The target was a cupin domain-containing protein from Rhodococcus: MAWSTDPAQPVSVTGDDPAPGVPSLLPAVGETRLIILTLPPDSTMAEPTFDGPGYVAEQLAHSPGLAETFEPNGMHRTPTIDYTLVLDGDVTLELDNEVTTDLHPGDLVVQNATRHAWRNRSGRTVTLAAILIGTKQEN

The starting binder was an antibody Fv: VH: EVQLVESGGGLIQPGGSLRLSCAASGLTLSKSDISWVRQAPGKGLEWVSVIYSIGATPYADSVKGRFTISRDNSKNTLYLQMNSLRAEDTAVYYCARLEVSSDNTVWGQGTTVTVSS VL: DIVMTQSPSFLSASVGDRVTITCRASQGWYENLAWYQQKPGKAPKLLIYAADNLKSGVPSRFSGSGSGTEFTLTISSLQPEDFATYYCQQVTMMTFGYTFGPGTKVEIK

A model of the two together, with the target as the first chain:
Amino acid sequence: MAWSTDPAQPVSVTGDDPAPGVPSLLPAVGETRLIILTLPPDSTMAEPTFDGPGYVAEQLAHSPGLAETFEPNGMHRTPTIDYTLVLDGDVTLELDNEVTTDLHPGDLVVQNATRHAWRNRSGRTVTLAAILIGTKQEN
Amino acid sequence: EVQLVESGGGLIQPGGSLRLSCAASGLTLSKSDISWVRQAPGKGLEWVSVIYSIGATPYADSVKGRFTISRDNSKNTLYLQMNSLRAEDTAVYYCARLEVSSDNTVWGQGTTVTVSS
Amino acid sequence: DIVMTQSPSFLSASVGDRVTITCRASQGWYENLAWYQQKPGKAPKLLIYAADNLKSGVPSRFSGSGSGTEFTLTISSLQPEDFATYYCQQVTMMTFGYTFGPGTKVEIK
Repeated sequence: MAWSTDPAQPVSVTGDDPAPGVPSLLPAVGETRLIILTLPPDSTMAEPTFDGPGYVAEQLAHSPGLAETFEPNGMHRTPTIDYTLVLDGDVTLELDNEVTTDLHPGDLVVQNATRHAWRNRSGRTVTLAAILIGTKQEN
Repeated sequence: EVQLVESGGGLIQPGGSLRLSCAASGLTLSKSDISWVRQAPGKGLEWVSVIYSIGATPYADSVKGRFTISRDNSKNTLYLQMNSLRAEDTAVYYCARLEVSSDNTVWGQGTTVTVSS
Repeated sequence: DIVMTQSPSFLSASVGDRVTITCRASQGWYENLAWYQQKPGKAPKLLIYAADNLKSGVPSRFSGSGSGTEFTLTISSLQPEDFATYYCQQVTMMTFGYTFGPGTKVEIK
């Protein structure tokens, strides 16, 4: 069962590709990251054999900085503006207060530091491209 | 307004079983992460279990193998089946929507379970 | 697993005092922390979410700060109704569940 995701290397807006040396997928203020996310079906996480600790260890290894912002249910908030494009498959965006939006390949979402989750309610893998732009955190 | 109302508490002997219910209104259980949290007399809060909207159901080590969380979406009701009860399970049991990153946290009033011979 | 501690475990203070309660986590996880107030015989009440956001209707004398492994709850001018026990709570991907701090009991002199 393939339930792990190998995010693409982040890309600098400066024209050089520093991806091999980037310690965190969470961009500092004014930095950007381009991340390719592969989402297994949500049902994978509901299986009795799902290895929660193993999943977390893999996410920390492949998505350092970003993985730490995730709650176990997949909800997360980052101090970023996110441009997320659906590359393949149908996905549901979940926000607070049970607000959801269904998205299809070619759809683009812009999020301004919102708490959200991506839900794959299909039986197949979904692929997203996300551009994260670091913003100043308001106190 | 969102409400969570627990029921099913009572006095039970060690080794017994009890099922708690949590009736939800103003929210949809299948789209929410709802926990059971307990508090023994004079003690702090202890998280027991959660059922995530995606269906995963982790448990605290103290109750694994003895307690089962479930929901009936058609009744909008959460359950906690408690088996092999012990004296240390004596507590007030709350159901709660615990959202650490939002203003949407809701607690029920609690139901009391007493495990005593 | 995340181990949560709170300090102090007990304090006694006078009306008008500034009170600070610290919560520490064994691992640092962004700002996914909440603060609760609980009075005897009542369910806990949310005060602060996401480390520093005041829940609607909570008095402005309450504030939160911190990130990573250390978080504080501050009551800028303690009032008689603030007699309660205060809990921090963190949710992180690593625990795959929820963890409460052990609590801080605040008594008014």

The site centred on target residues E68 to N73, flanked by a hydrophobic patch (M45, F50, Y55, V56, L60) and polar residues including E98, R115 and Q137. Binder residues are marked VH or VL and target residues are unmarked, with sequential numbering along each chain. All structures and binding effects were computed rather than measured, and may be mistaken. Each variant was built on the template, the best design up to that point.

## VH D33->E

VH D33, in CDR-H1, lay against N73 and hydrogen-bonded to it. Predicted binding under VH D33->E was impaired, and aspartate was kept. The glutamate could not be placed reliably, leaving the cause uncertain.

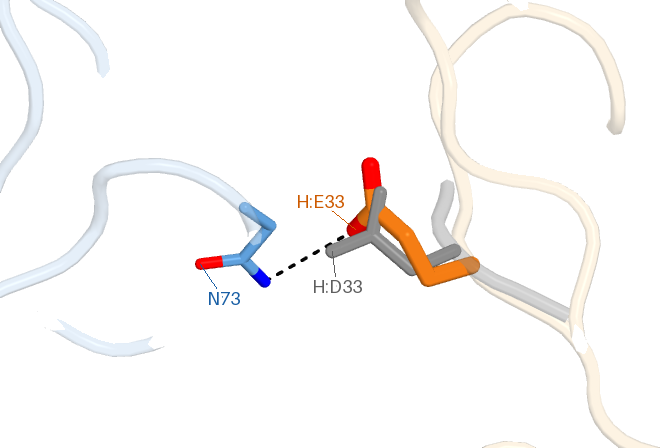
VH D33->E beside N73, with the old side chain gray, the new one orange and target residues blue. The close-ups each come from a single predicted structure, whose polar contacts are dashed; the description keeps to bonds found in a majority of the models.

## VL M94->L

VL M94, in CDR-L3, rested on V56 and L60. Introducing VL M94->L gave tighter predicted binding, and this variant became the template. Leucine only grazed P53 and V56, but VL F96 now reached M45, VL M93 reached P72 and VH V100 reached E71. Although other contacts were lost, the benefit may have come from this resettling.

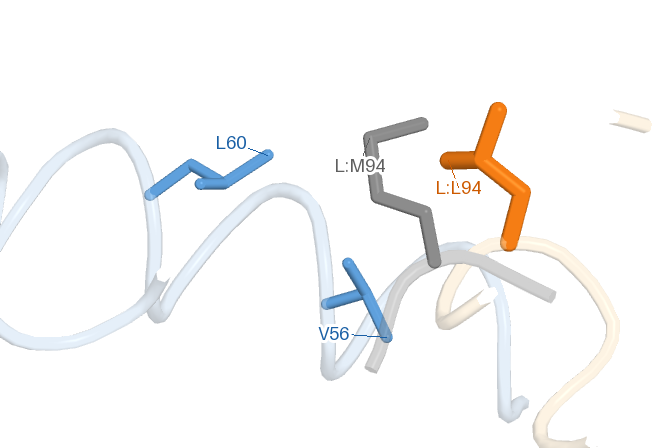
VL M94->L with target V56 and L60.

## VH K31->R + VH I54->N

VH K31 contacted E98, while VH I54 lay against D42 and M45. With both substitutions, modelled binding suffered, and the pair was discarded. Arginine retained E98 but approached the like-charged R121, and asparagine scarcely met M45 and A46. Either repulsion or lost hydrophobic contact could have been responsible.

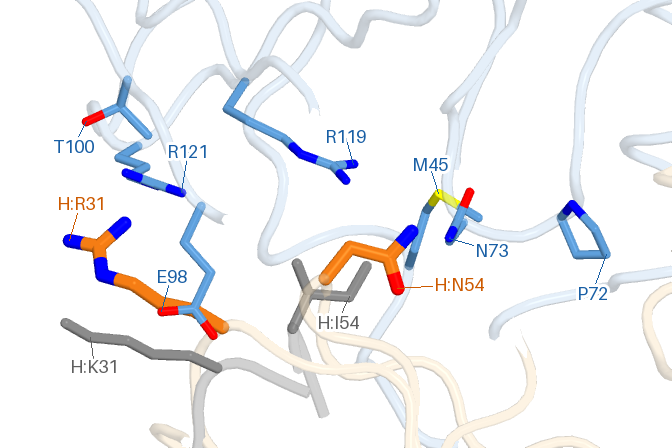
VH K31->R + VH I54->N with target residues including M45, E98 and R121.

## VL E31->Y

VL E31, in CDR-L1, hydrogen-bonded to Q137. In the presence of VL E31->Y, predicted binding appeared greatly diminished, so glutamate stayed. No dependable structure emerged, though a bulky, neutral ring plausibly suited this polar spot less than a carboxylate.

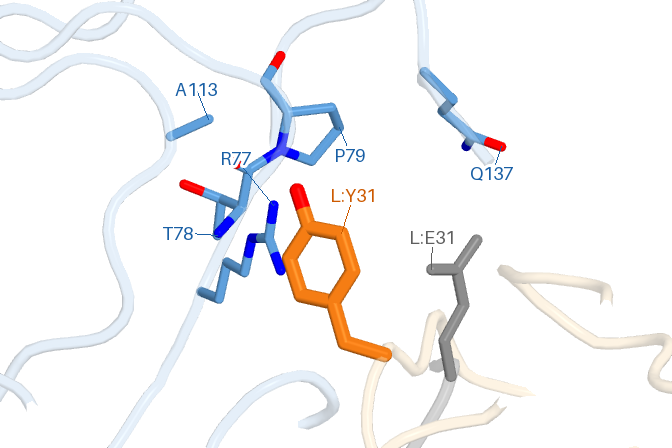
VL E31->Y with target residues including R77, P79 and Q137.

## VH S101->E + VL G97->D

VH S101, in CDR-H3, hydrogen-bonded to E71 and R115, and VL G97 lightly touched P72. In this variant, the computed interaction was severely weakened, and neither substitution was retained. The geometry was uncertain, but two added carboxylates near the acidic E71 may have caused repulsion or crowding.

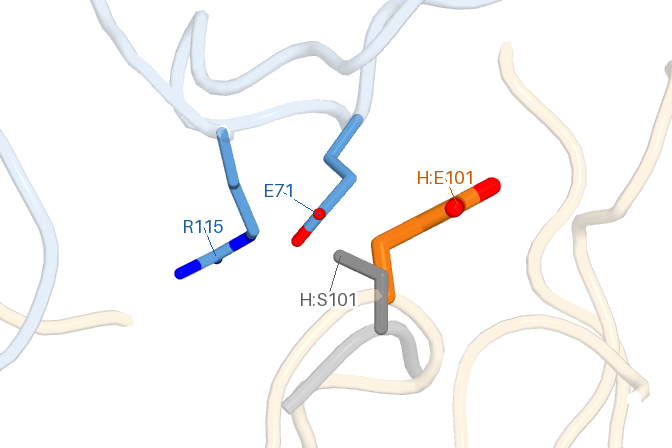
VH S101->E with target E71 and R115.

## VH S101->G + VL V91->G

VH S101 bonded to E71 and R115, while VL V91 sat against E71 and P72. Predicted binding under the double substitution was improved, and both glycines entered the template. Each made only marginal contact, but VL M93 regained Y55, Q59 and a backbone hydrogen bond with F70, while losing V56. Removing side chains perhaps let the target loop seat better, although neither substitution was tested alone.

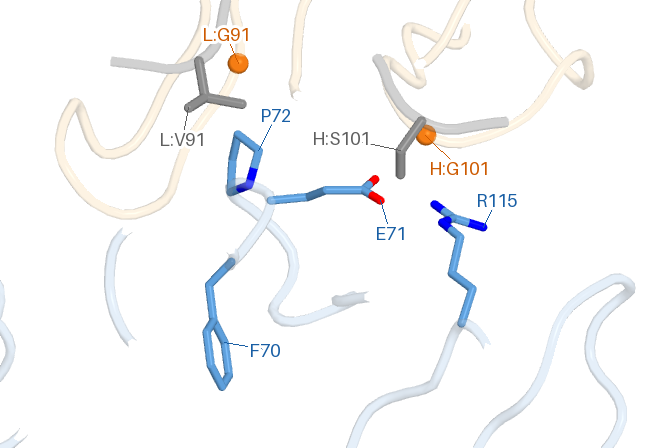
VH S101->G + VL V91->G with target F70, E71, P72 and R115.

## VL G91->I + VL T92->W

Both template residues skimmed F70, E71 and P72, and VL T92 also brushed E68. Introducing isoleucine and tryptophan gave much looser predicted binding, and the template stood. Isoleucine met P72, tryptophan found no stable partner, and VL M93 lost Y55 and its backbone bond with F70. The added bulk probably displaced CDR-L3.

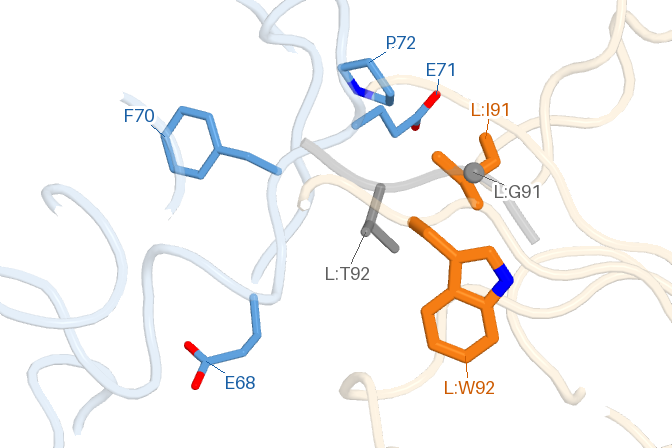
VL G91->I + VL T92->W with target E68, F70, E71 and P72.

## VL L94->W

VL L94 by now rested on V56, L60 and E68. With VL L94->W, modelled binding was essentially unaffected, and leucine was kept. Tryptophan lay instead on M45 and G74 and formed a backbone hydrogen bond with P72, while VL F96 lost M45 and F50. The gains and losses seemingly cancelled.

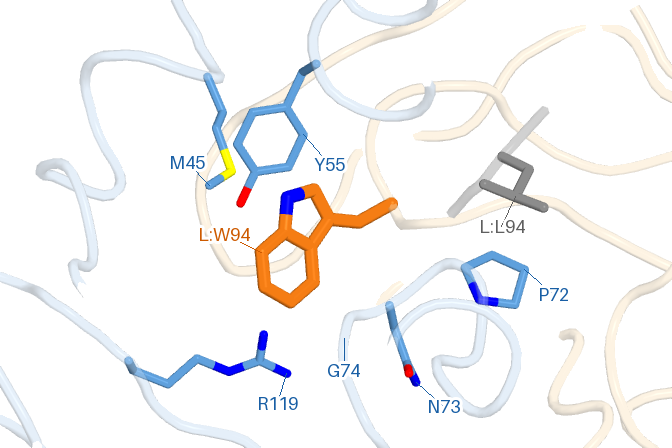
VL L94->W, with the old binder overlaid on the new pose, near target residues including M45, P72 and G74.

## VL M93->L

VL M93 contacted Y55, Q59 and F70, and its backbone bonded to that of F70. In the presence of VL M93->L, predicted binding appeared unaffected, and methionine remained. Leucine lay against Y55, F70 and P72 and preserved the backbone bond, suggesting that either aliphatic side chain could serve.

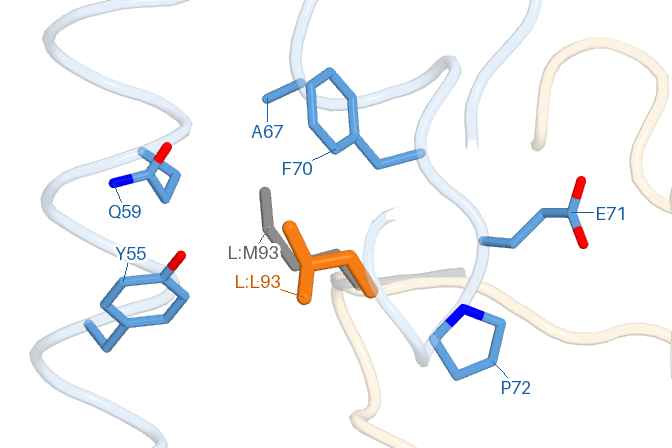
VL M93->L with target residues including Y55, Q59, F70 and P72.

## VH P58->F

VH P58, in CDR-H2, had no consistent target contact. In the VH P58->F variant, the predicted interaction was strengthened, making it the new template. The ring reached M45 and F50, VH Y52 and VH A56 also closed on M45, and VH Y52 bonded to the P72 backbone. Covering more of the hydrophobic patch likely outweighed losing the hydrogen bond from VH D33 to N73.

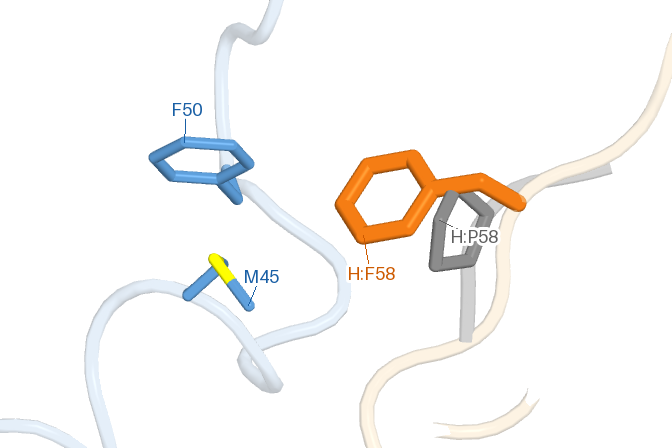
VH P58->F with target M45 and F50.

## VH S102->T + VL F96->Y

VH S102 grazed R115, while VL F96 nestled among M45, F50, G52, Y55 and V56. Computed binding under this pair was impaired, and it was set aside. Threonine pressed against R115, and tyrosine bonded to the G52 backbone but lost Y55. Placing a hydroxyl in hydrophobic surroundings may have cost more than the bond returned, though threonine could also have contributed.

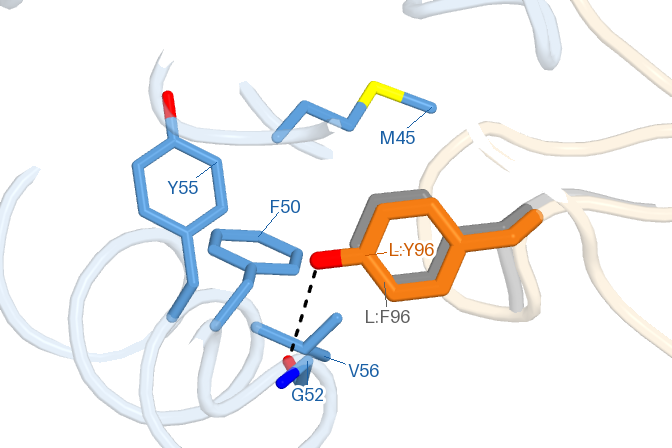
VL F96->Y with target M45, F50, G52, Y55 and V56.

## VL G28->R

VL G28, in CDR-L1, only brushed E68. Introducing VL G28->R left predicted binding steady, and the template was unchanged. Arginine made no lasting target contact, presumably because it faced solvent at the rim of the interface.

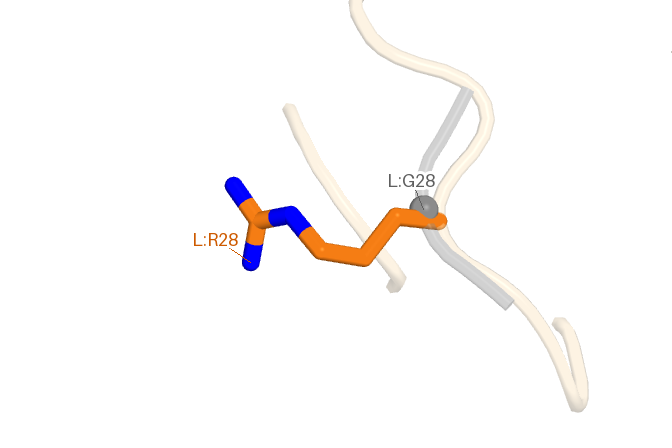
VL G28->R, with no target residue near enough to be drawn.

## VH G101->H

VH G101 hydrogen-bonded to R115 through its backbone. With VH G101->H, modelled binding suffered badly, and glycine was retained. Histidine lay against E71 and R115 without that bond, while VH Y52 and VH I54 both lost M45. The ring may have pushed VH out of position over the hydrophobic patch.

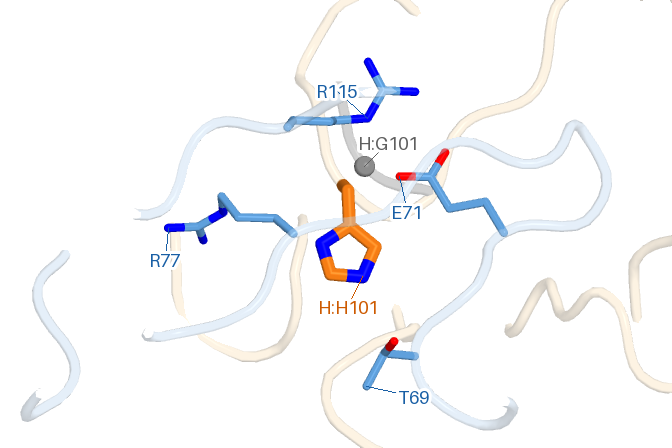
VH G101->H with target T69, E71, R77 and R115.

## VL T92->E

VL T92 lightly touched F70, E71 and P72. In the presence of VL T92->E, predicted binding appeared little changed, and threonine stayed. Glutamate merely skimmed P72, and VL N32 gained a bond to the F70 backbone as VL M93 lost its own. The side chain here seemed to contribute little directly.

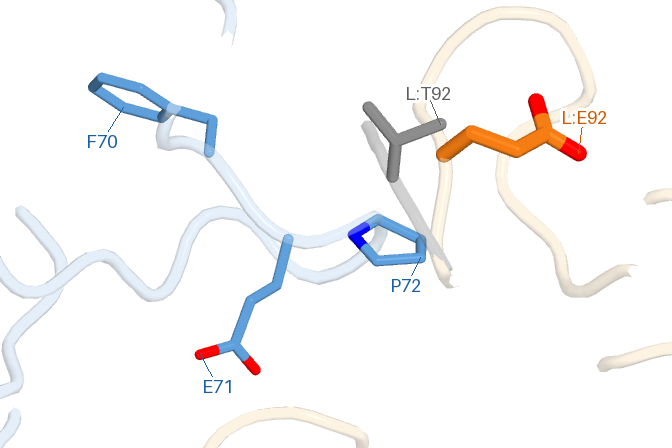
VL T92->E with target F70, E71 and P72.

## VH G101->N

The template still had the backbone bond from VH G101 to R115. In the VH G101->N variant, the computed interaction was weakened, and the substitution was dropped. Asparagine contacted E71 and R115 and hydrogen-bonded to E71, but the backbone bond disappeared, and VH Y52 and VH I54 again left M45. As with histidine, local gains apparently came at the expense of the wider fit.

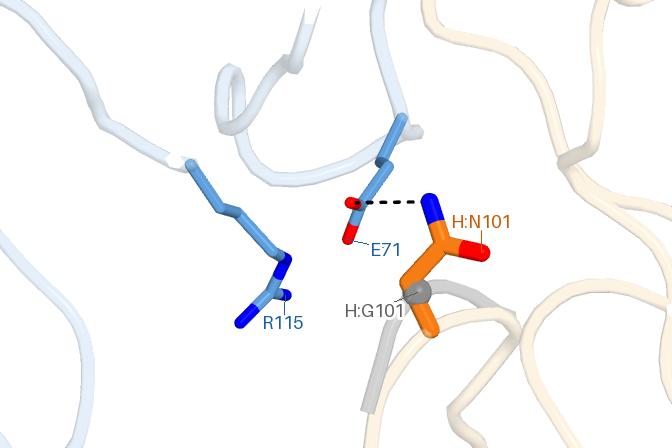
VH G101->N with target E71 and R115.

## VL E31->S + VL G97->P

VL E31 now formed a salt bridge with R77 besides its bond to Q137, and VL G97 grazed P72. Predicted binding under these substitutions was greatly impaired, and neither was carried forward. Serine lost both partners, proline pressed on P72, and CDR-H2 gave up contacts with M45 and the P72 backbone. The missing carboxylate was a plausible cause, consistent with VL E31->Y, but proline may also have distorted CDR-L3.

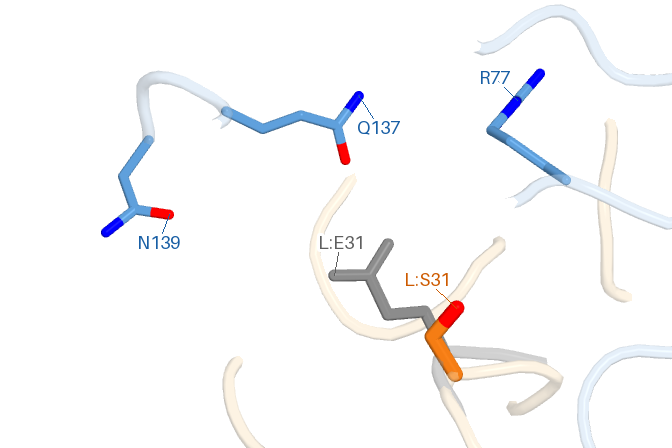
VL E31->S with target R77, Q137 and N139.

## VH Y52->I + VL Y98->I

VH Y52 contacted M45, P72 and N73 and bonded to the P72 backbone, while VL Y98 also rested on P72. Introducing both isoleucines gave looser predicted binding, so the tyrosines stayed. VH I52 kept only N73, VL I98 had no stable contact, and VH F58 lost M45. The shorter side chains probably could not enclose P72 as the rings had.

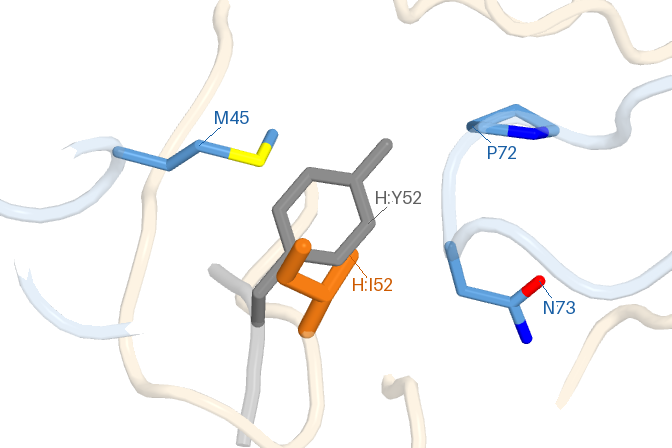
VH Y52->I with target M45, P72 and N73.

## The resulting design

The best design carried VH P58->F + VH S101->G + VL V91->G + VL M94->L: VH: EVQLVESGGGLIQPGGSLRLSCAASGLTLSKSDISWVRQAPGKGLEWVSVIYSIGATFYADSVKGRFTISRDNSKNTLYLQMNSLRAEDTAVYYCARLEVGSDNTVWGQGTTVTVSS VL: DIVMTQSPSFLSASVGDRVTITCRASQGWYENLAWYQQKPGKAPKLLIYAADNLKSGVPSRFSGSGSGTEFTLTISSLQPEDFATYYCQQGTMLTFGYTFGPGTKVEIK

Its predicted binding was far better than that of the starting Fv, and its interface was modelled with confidence.

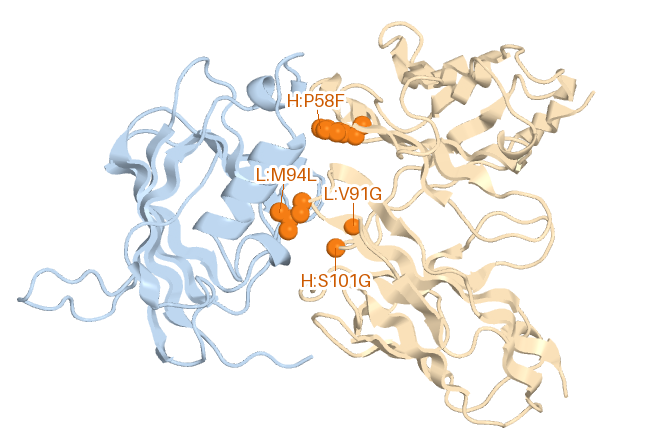
The final complex, with the target pale blue, the binder pale orange and side chains differing from the start as orange spheres.

The predictions favored hydrophobic coverage of the M45, F50, Y55, V56 and L60 patch, with phenylalanine at VH 58 and VL 96, isoleucine at VH 54, methionine or leucine at VL 93, and leucine at VL 94, where tryptophan was also tolerated. Around P72 they favored tyrosines at VH 52 and VL 98, and beside R77 and Q137 a glutamate at VL 31.

Near E71, P72 and R115, the models preferred glycine, most clearly at VH 101 and also at VL 91 and VL 97. The preferences at VH 52 and 54 and at VL 91, 96, 97 and 98 rested only on paired substitutions and were therefore less certain. Overall, the predictions argued against filling the glycine positions with larger or acidic side chains, adding polar groups over the hydrophobic patch, or removing the VL 31 carboxylate, even where a new contact or hydrogen bond was gained.